Scientist: This site mixes exposed carboxylates with aromatic rings and polar amides, so a binder has to cover greasy surface without stranding charges away from water. The target is a DUF2507 domain-containing protein from Weissella, and the binder is an antibody Fv.

The target sequence is: MTESTVNQNFDIFSLVLLRDHLLPELLQDDQSEITYWAGKSIANEFQLTGANEIQNFFMSAGFGYLSNTSQKSFEQKWLLNGPVVDERLLKHPDASFAFEAGFLAQEIQQLTNCGAEAQWEAGKNSVTITVITEESIEMPD

The starting design is: VH: QVQLVQSGAEVKKPGSSVKVSCKASGGDFTNRALHWVRQAPGQGLEWIGRIRFNNDDTNYNQKFKGRATITADKSTSTAYMELSSLRSEDTAVYYCARLGIPGPVSRDYWGQGTLVTVSS VL: QIQLTQSPSSLSASVGDRVTITCSASSSIEPVYWYQQKPGKAPKAWIYYTSNLASGVPSRFSGSGSGTDYTLTISSLQPEDFATYYCQQSEDGLLTFGGGTKVEIK

In silico complex, binder last:
């Protein structure tokens, strides 16, 4: 995907304001738990059919560019990066990605019929989302 | 808050069958496995099998294959474990459980246990 | 089917002792989970995915290992730590518990 058809600087500012200013002000100490559950709940509304559709959804929803970087029996690692992630981490080094983690976990759970949970860790310009499943799974494309 | 509530204690004769129920409430069990684990007096934990509510997919410990049958009723959120051809060695507390995996809100949940006594 | 052997099966220890419990698998596994069980109670998860402490578990507990050999360590045993500990694996969707290690007061 390219950004050539959309003026994202203005839209990114609005996203940062809502995601990284307003939500923390409203939710405070509960932000991570509430937004993780919200991510799982919202994922139920979208029947994504494989890794490609999940990646496309992340890009279209303004979460960032998502890619799978490793897969073990019970563990997947996913990299989240791109201009939205860059801006969020630049403006708010403590920005929460619990919403994205919950969304991804729930999509994987729906696709595979296998319980899934996720954790996330921000780096300098990217976020690693680690998904753990109850059993070994294979992601459809 | 997730709760698993099991049926009451049972006394059975050798050769008969027992069916233990486990009602799940207070959470989403879709796509999650519900496990059955037993513990004989003074002994360790022994896995019997598990079922997924959404599709009735089951796996069994080979030791119990042919004797154990695990089923689920999605409309009541209740799982059942039936063990046939009972022997005195089957005397145990039977637990249902949703086992945890690492995550910000994950934990394990265990039923209160159901004592099944097999005596002649 | 994978077998898990815990060692020792029981031990007596004093408050303040360092305690190490081992779990050996008949073939390579990943991950291992640890459970604590007190008498008359259901087990509860203690260490997830080899090394992740469950919520509320004190930092004196740690887990490690890979392949066929896994450990649970208590750096300084406390009175509330006297219990039975079980390891568990779930390779190929088939669960196996170790035989348990009973930690008793000396």
């Amino acid at each position: 995907m390219t950004e050539s058809t959309v003026n994202q600087n203005f839209d990114i500012f609005s996203l940062v304001l809502l995601r990284d200013h307003l939500l923390p002000e409203l939710l405070q100490d509960d932000q991570s738990e509430i937004t993780y559950w919200a991510g799982k709940s919202i994922a139920n509304e979208f029947q994504l059919t494989g890794a490609n559709e999940i990646q496309n959804f992340f890009m279209s929803a303004g979460f960032g560019y998502l890619s799978n970087t490793s897969q073990k029996s019970f563990e997947q690692k996913w990299l989240l990066n791109g201009p939205v992630v860059d801006e969020r981490l630049l403006k708010h080094p403590d920005a929460s990605f619990a919403f994205e983690a919950g969304f991804l976990a729930q999509e994987i759970q729906q696709l595979t019929n296998c319980g899934a949970e996720a954790q996330w860790e921000a780096g300098k310009n990217s976020v690693t989302i680690t998904v753990i499943t109850e059993e070994s799974i294979e992601m459809p494309d | 808050q997730v709760q698993l509530v099991q049926s009451g204690a049972e006394v059975k004769k050798p050769g008969s069958s027992v069916k233990v129920s486990c009602k799940a409430s207070g959470g989403d069990f879709t796509n999650r496995a519900l496990h059955w684990v037993r513990q004989a007096p003074g002994q360790g934990l022994e896995w019997i099998g598990r079922i997924r509510f959404n599709n009735d997919d089951t796996n069994y410990n080979q030791k119990f294959k042919g004797r154990a049958t695990i089923t689920a009723d999605k409309s009541t959120s209740t799982a059942y474990m039936e063990l046939s051809s009972l022997r005195s060695e089957d005397t145990a507390v039977y637990y249902c459980a949703r086992l945890g995996i690492p995550g910000p809100v994950s934990r394990d949940y265990w039923g209160q246990g159901t004592l099944v006594t097999v005596s002649s | 089917q994978i077998q898990l052997t815990q060692s020792p099966s029981s031990l007596s220890a004093s408050v303040g002792d360092r305690v190490t419990i081992t779990c050996s698998a008949s073939s390579s596994i990943e991950p291992v989970y640890w459970y604590q069980q007190k008498p008359g109670k259901a087990p509860k998860a203690w260490i997830y995915y080899t090394s992740n402490l469950a919520s509320g578990v004190p930092s004196r507990f740690s887990g490690s290992g890979s392949g066929t050999d896994y450990t649970l360590t208590i750096s300084s045993l406390q009175p509330e730590d006297f219990a039975t500990y079980y390891c568990q694996q779930s390779e190929d969707g088939l669960l196996t518990f170790g035989g348990g290690t009973k930690v008793e007061i000396k």

How do the two meet?

Colleague: All the structures and binding outcomes here are computed predictions, not measurements. Binder residues carry HC for heavy chain or LC for light chain, numbered sequentially along each, and untagged residues are the target's.

HC Arg32, HC Arg50 and HC Arg52 form salt bridges to the loop pair Glu134 and Glu135. HC Ile101 lies against the strands at Ala116 and Ile132, while HC Val105 meets the helical residues Glu33, Tyr36 and Trp37. Each mutant is compared with the template, meaning the best design so far.

Scientist: Does glycine in place of HC Arg52, with valine in place of LC Gly93, improve complementarity?

Colleague: No, predicted binding worsens greatly. HC Arg52 pairs with both loop glutamates and rests on Cys114, whereas LC Gly93 only grazes Glu135. The mutant cannot be placed reliably, so blaming the lost salt bridges is an inference.

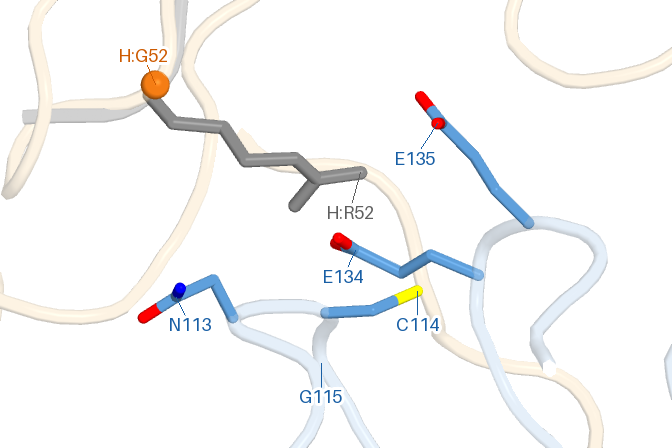
Glycine in place of HC Arg52, overlaid on the earlier pose near Cys114, Glu134 and Glu135, with the old side chain gray, the new orange and target residues blue. Only one of the repeated predictions is pictured each time, with dashes for its possible hydrogen bonds; only those that persist from model to model count as bonds in the text.

Scientist: What is the expected outcome of serine in place of HC Gly103 and leucine in place of LC Tyr49?

Colleague: Binding is likely impaired. The leucine keeps Ile132 and adds Phe74, but the serine finds no stable partner where glycine skimmed Glu117 through Gln119. Nearby, HC Pro104 leaves Tyr36 and HC Val105 leaves Glu33, suggesting that this loop may need glycine's flexibility.

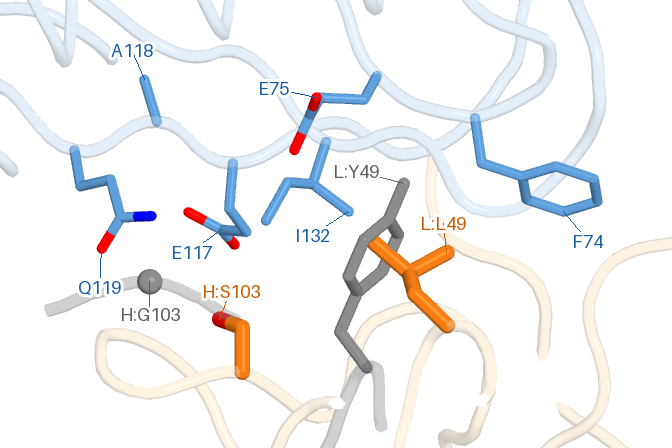
Leucine in place of LC Tyr49 and serine in place of HC Gly103, with Phe74, Glu117, Gln119 and Ile132.

Scientist: Does glycine in place of HC Arg32, with histidine in place of HC Ala33, weaken binding?

Colleague: Yes, the predicted loss is large. Both original residues hold Glu134, the arginine through a salt bridge and the alanine through its backbone. Removing a charge and adding bulk next door could disrupt that grip, but there is no trustworthy pose to confirm it.

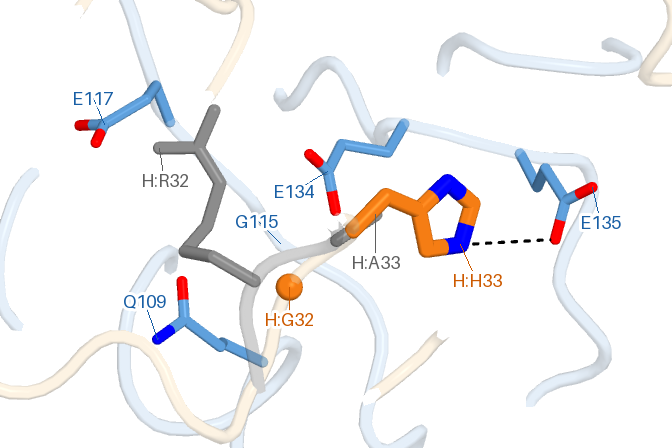
Histidine in place of HC Ala33 and glycine in place of HC Arg32, with Glu117, Glu134 and Glu135.

Scientist: True or false: serine in place of HC Asn55, with tyrosine in place of HC Ile101, makes a weaker binder.

Colleague: True, it is predicted to be much weaker, and its placement is uncertain. HC Asn55 hardly reaches Asn113, but HC Ile101 fits among Ala116, Glu117, Ile132 and Glu134. A long, flat ring plausibly overfills that space.

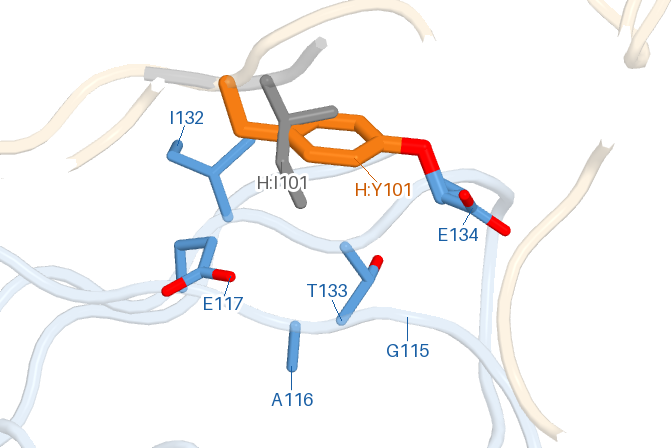
Tyrosine in place of HC Ile101, with Ala116, Glu117, Ile132 and Glu134.

Scientist: I wonder whether tyrosine in place of HC Arg32, with phenylalanine in place of LC Pro31, makes it weaker.

Colleague: Yes, a weaker binder is predicted. The tyrosine exchanges the Glu134 salt bridge for hydrogen bonds to Gln109 and Glu117, and the phenylalanine meets Phe74 as proline did. These contacts do not reveal which mutation is costly.

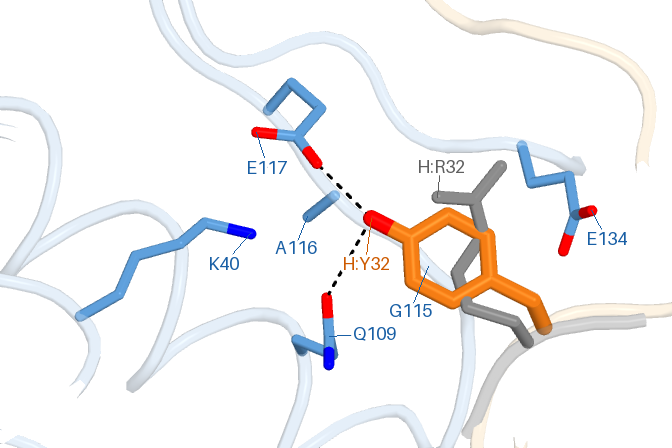
Tyrosine in place of HC Arg32, with Gln109, Glu117 and Glu134.

Scientist: Does aspartate in place of HC Arg32, with tyrosine in place of HC Gly103, improve the fit?

Colleague: No, modelled binding worsens sharply, with no dependable pose. Aspartate would bring negative charge toward Glu134, formerly the arginine's partner, and tyrosine may crowd the strand around Ala118. Either could be responsible.

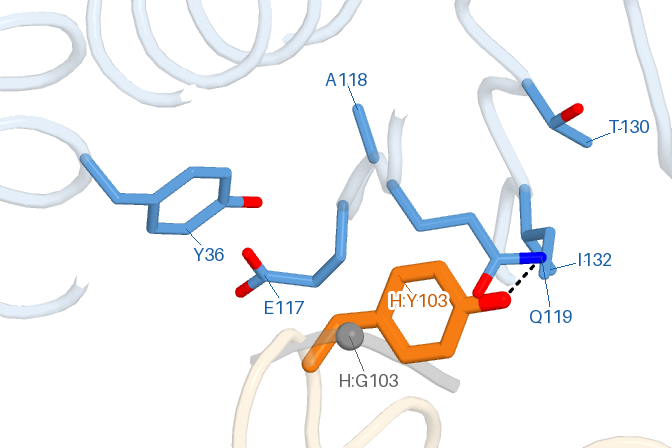
Tyrosine in place of HC Gly103, with Glu117, Ala118 and Gln119.

Scientist: Give me the expected outcome of histidine in place of HC Ala33 and lysine in place of LC Tyr49.

Colleague: Likely impaired relative to the template. The histidine keeps the backbone bond to Glu134 and hydrogen-bonds to Glu135, while the lysine pairs with Glu75. However, HC Arg52 loses Glu134, HC Asn54 loses Asn113, and HC Asp57 comes close to the like-charged Glu135. Those costs seem to outweigh the local gains.

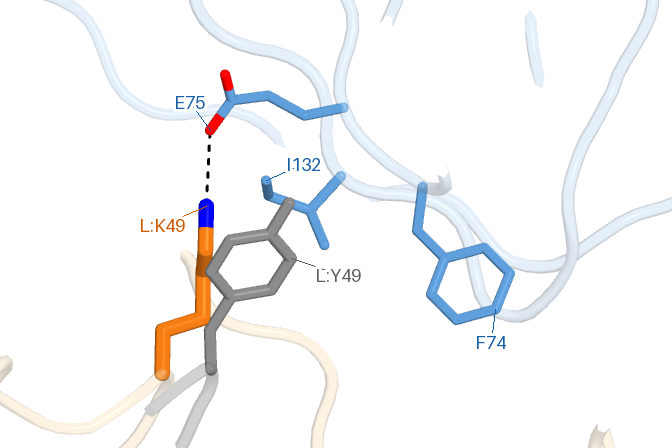
Lysine in place of LC Tyr49, with Phe74, Glu75 and Ile132.

Scientist: Does glutamine in place of HC Asn31, with tyrosine in place of HC Val105, weaken binding?

Colleague: No, it strengthens predicted binding, and this mutant becomes the template. The tyrosine extends beyond valine's patch to Ser32, Ala98 and Trp120, with a hydrogen bond to Trp120 and a backbone one to Trp37. The glutamine retains Gln109 and Asn113 but drops a backbone bond to Gly115. Filling the space beside the helix is the likelier benefit, though the mutations come together.

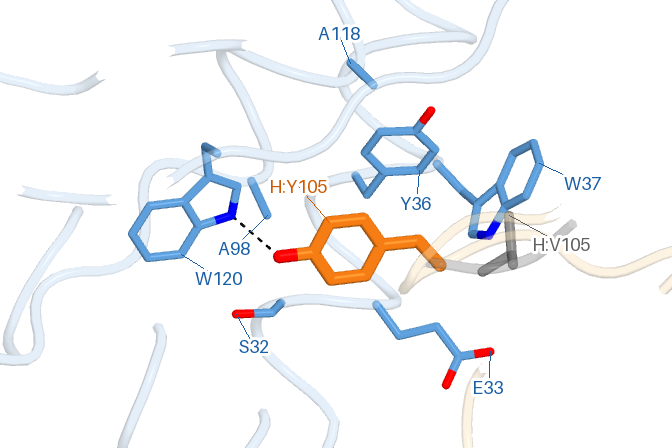
Tyrosine in place of HC Val105, with Ser32, Tyr36, Trp37 and Trp120.

Scientist: True or false: asparagine in place of HC Ser106, with glutamate in place of LC Tyr49, weakens the binder.

Colleague: True, it is computed to be far weaker. A ring lying against Phe74, Glu75 and Ile132 gives way to a carboxylate that probably repels Glu75. The asparagine keeps serine's contact with Glu117 but loses Trp37, and HC Tyr105 loses both hydrogen bonds.

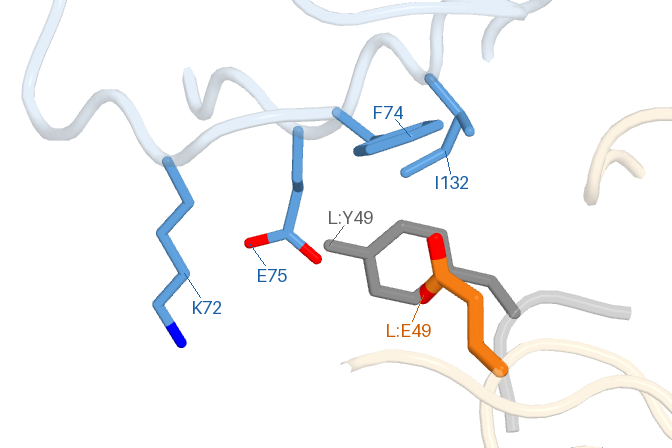
Glutamate in place of LC Tyr49, with Phe74, Glu75 and Ile132.

Scientist: Can you tell me whether histidine in place of HC Arg52, with leucine in place of LC Tyr33, makes it weaker?

Colleague: Yes, weaker in the prediction. Histidine, shorter and mostly neutral, reproduces neither salt bridge to Glu134 and Glu135, and HC Arg32 also loses its bridge to Glu134. The leucine gives up only a glancing contact with Ile132, so the lost charge pairing looks more important.

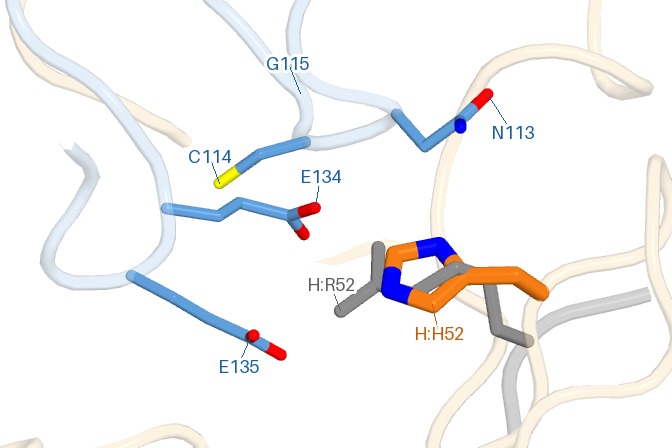
Histidine in place of HC Arg52, with Asn113, Glu134 and Glu135.

Scientist: Does glycine in place of HC Ile101, with histidine in place of HC Tyr105, improve complementarity?

Colleague: No, predicted binding is much worse, and the binder shifts position. Glycine leaves nothing of isoleucine's packing across the two strands. Histidine touches Tyr36 and Trp37 but no longer reaches Trp120. Shrinking both side chains probably removes much of the buried surface.

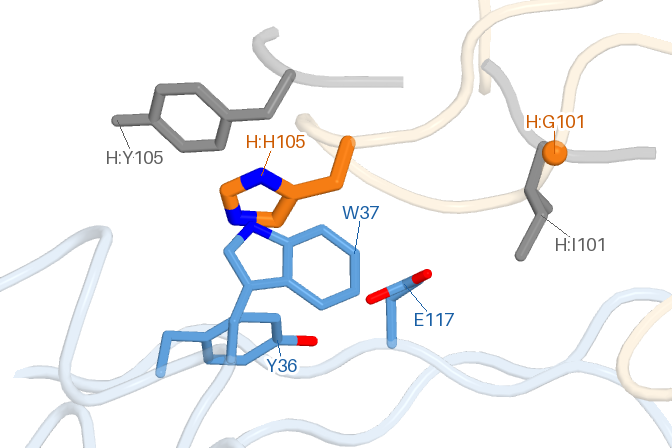
Histidine in place of HC Tyr105 and glycine in place of HC Ile101, with the old binder overlaid on the new pose near Tyr36, Trp37 and Glu117.

Scientist: What should we expect from tyrosine in place of HC Arg32 and aspartate in place of HC Asn55?

Colleague: Likely improved binding, so both enter the template. The tyrosine gives up salt bridges to Glu117 and Glu134 but hydrogen-bonds to Lys40, Gln109, Glu117 and the Ala116 backbone, a setting suited to a hydroxyl that both donates and accepts. The aspartate turns a faint contact with Asn113 into a hydrogen bond. The same tyrosine appeared in a losing mutant earlier, so its partner mutation or the surrounding template apparently matters.

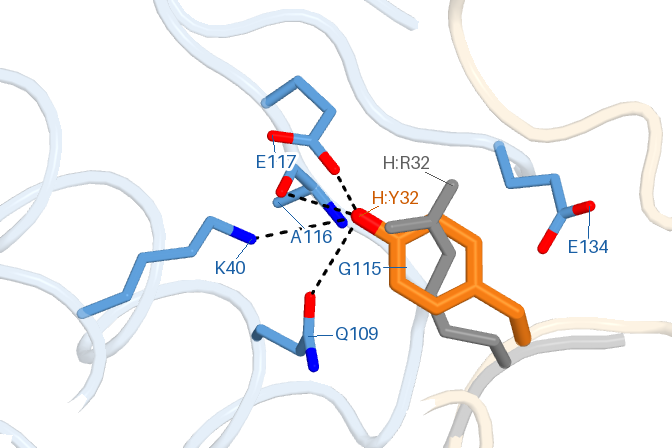
Tyrosine in place of HC Arg32, with Lys40, Gln109, Ala116 and Glu117.

Scientist: Does tyrosine in place of HC Arg50, with asparagine in place of LC Tyr33, weaken binding?

Colleague: Yes, it is predicted to. The salt bridge to Glu135 dwindles to a marginal touch, and the asparagine loses the slight contact with Ile132. HC Gly100 also loses its backbone bond to Glu134. The acidic loop again appears to prefer arginine.

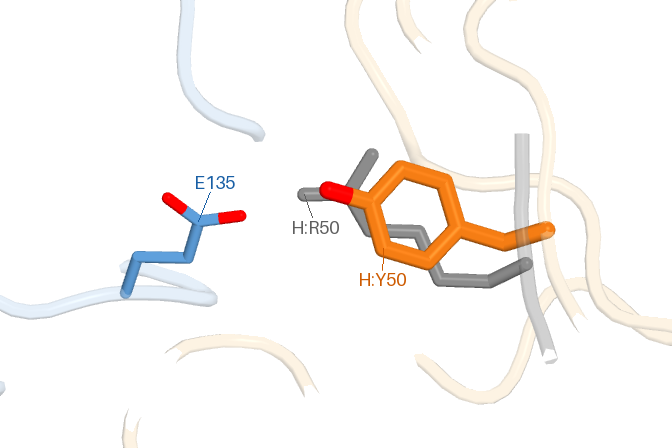
Tyrosine in place of HC Arg50, with Glu135.

Scientist: True or false: tyrosine in place of HC Arg52, with arginine in place of LC Tyr49, gives a weaker binder.

Colleague: True, as modelled. The new tyrosine hydrogen-bonds to both loop glutamates but cannot replace the charge pairing with Glu135, and HC Asn54 and HC Asp55 lose their bonds to Asn113. The new arginine bonds to Gln119 and keeps Ile132, yet abandons Phe74 and Glu75. The added hydrogen bonds seem insufficient compensation.

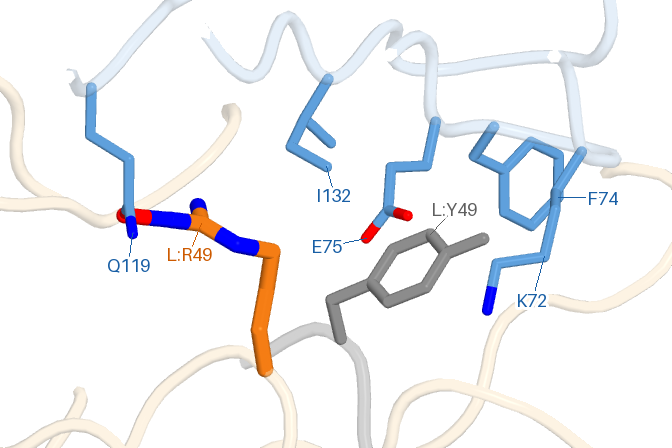
Arginine in place of LC Tyr49, with Phe74, Glu75, Gln119 and Ile132.

Scientist: I wonder if tyrosine in place of HC Gln31, with valine in place of HC Tyr105, makes it weaker.

Colleague: Yes, weaker binding is expected. HC Tyr31 spreads over Gln109, Gln110 and Asn113 but lacks glutamine's hydrogen bond to Gln109. Valine still meets the helix, without the Ser32 contact or the bonds to Trp37 and Trp120. That fits a preference for tyrosine at HC 105, without isolating it.

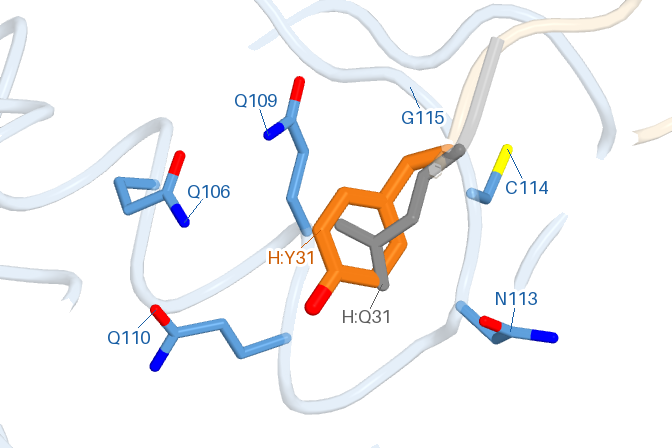
Tyrosine in place of HC Gln31, with Gln109, Gln110 and Asn113.

Scientist: Does threonine in place of HC Gln31, with asparagine in place of LC Pro31, improve complementarity?

Colleague: Yes, predicted binding improves, making this the template. The compact threonine nestles against Gln109, Asn113 and Cys114, giving up hydrogen bonds to Gln109 and Gly115. The asparagine has less contact with Phe74 than proline, but neighboring LC Glu30 trades its Lys72 salt bridge for packing against Lys72 and Ser73 and a bond to the Ser73 backbone. Removing proline may let that binder loop settle, though either mutation could supply the gain.

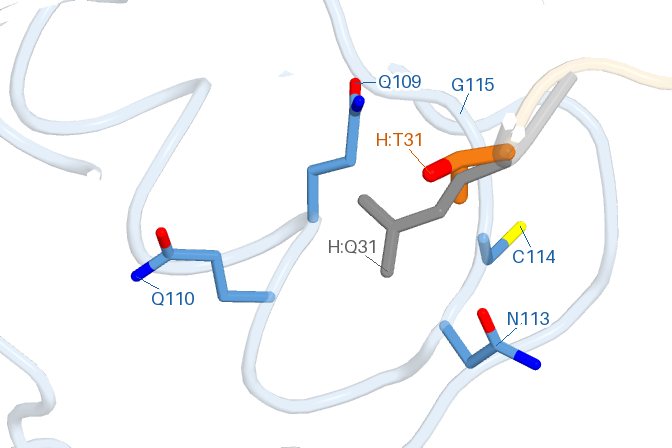
Threonine in place of HC Gln31, with Gln109, Asn113 and Cys114.

Scientist: What is expected of valine in place of HC Tyr105 and asparagine in place of LC Ser90?

Colleague: Likely impaired binding. The asparagine firms up loose contacts, meeting Phe74 and bonding to the Glu134 backbone. But valine keeps only Glu33 and Tyr36, and HC Tyr32 loses Lys40 and Gln109. Both mutants that restore valine fare worse, which points toward the missing tyrosine.

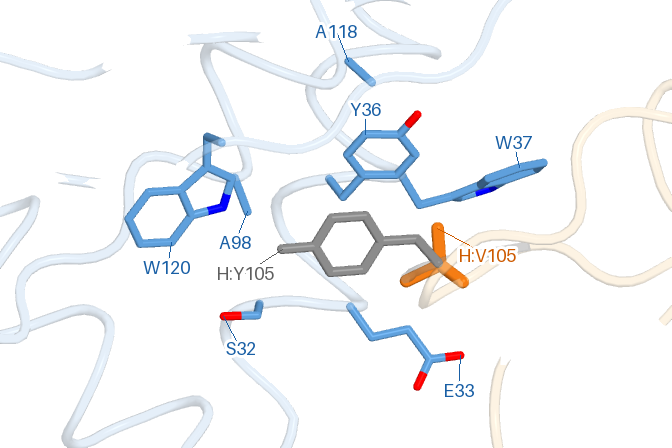
Valine in place of HC Tyr105, with Glu33, Tyr36, Trp37 and Trp120.

Scientist: Which design comes out best overall?

Colleague: The one carrying HC Thr31, HC Tyr32, HC Asp55, HC Tyr105 and LC Asn31. It is predicted to bind far better than the start, with a confidently modelled interface.

Its sequence is: VH: QVQLVQSGAEVKKPGSSVKVSCKASGGDFTTYALHWVRQAPGQGLEWIGRIRFNDDDTNYNQKFKGRATITADKSTSTAYMELSSLRSEDTAVYYCARLGIPGPYSRDYWGQGTLVTVSS VL: QIQLTQSPSSLSASVGDRVTITCSASSSIENVYWYQQKPGKAPKAWIYYTSNLASGVPSRFSGSGSGTDYTLTISSLQPEDFATYYCQQSEDGLLTFGGGTKVEIK

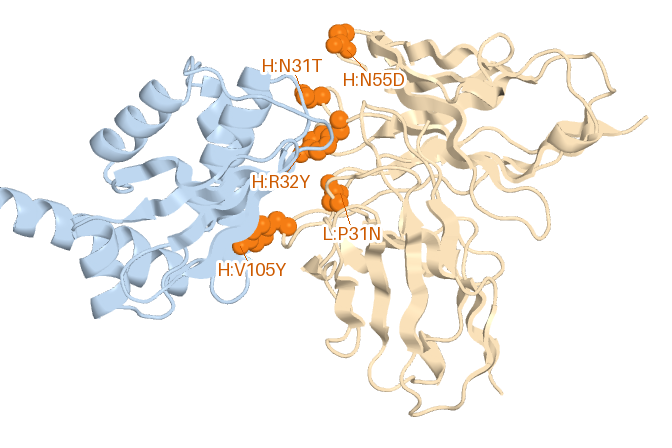
The whole final complex, with the target pale blue, the binder pale orange and side chains that differ from the start as orange spheres.

Scientist: What does this target want from a binder?

Colleague: Because the mutations come in pairs, single-position preferences are inferences. The predictions favor long, positive arginines at HC 50 and HC 52 facing Glu135, and a branched hydrophobic isoleucine at HC 101 across the strands. They favor tyrosine at HC 105, reaching from the helix to Trp120, and at LC 49, covering Phe74 and Ile132. Around Gln109 and Asn113, they favor the hydrogen bonding of HC Tyr32 together with HC Asp55, and compact HC Thr31 when accompanied by LC Asn31.

They disfavor acids at HC 32 or LC 49, close to target glutamates, as well as side chains on HC Gly103, a ring or a gap at HC 101, and smaller residues at HC 105. They also warn against gaining local contacts at the expense of established ones elsewhere in the interface.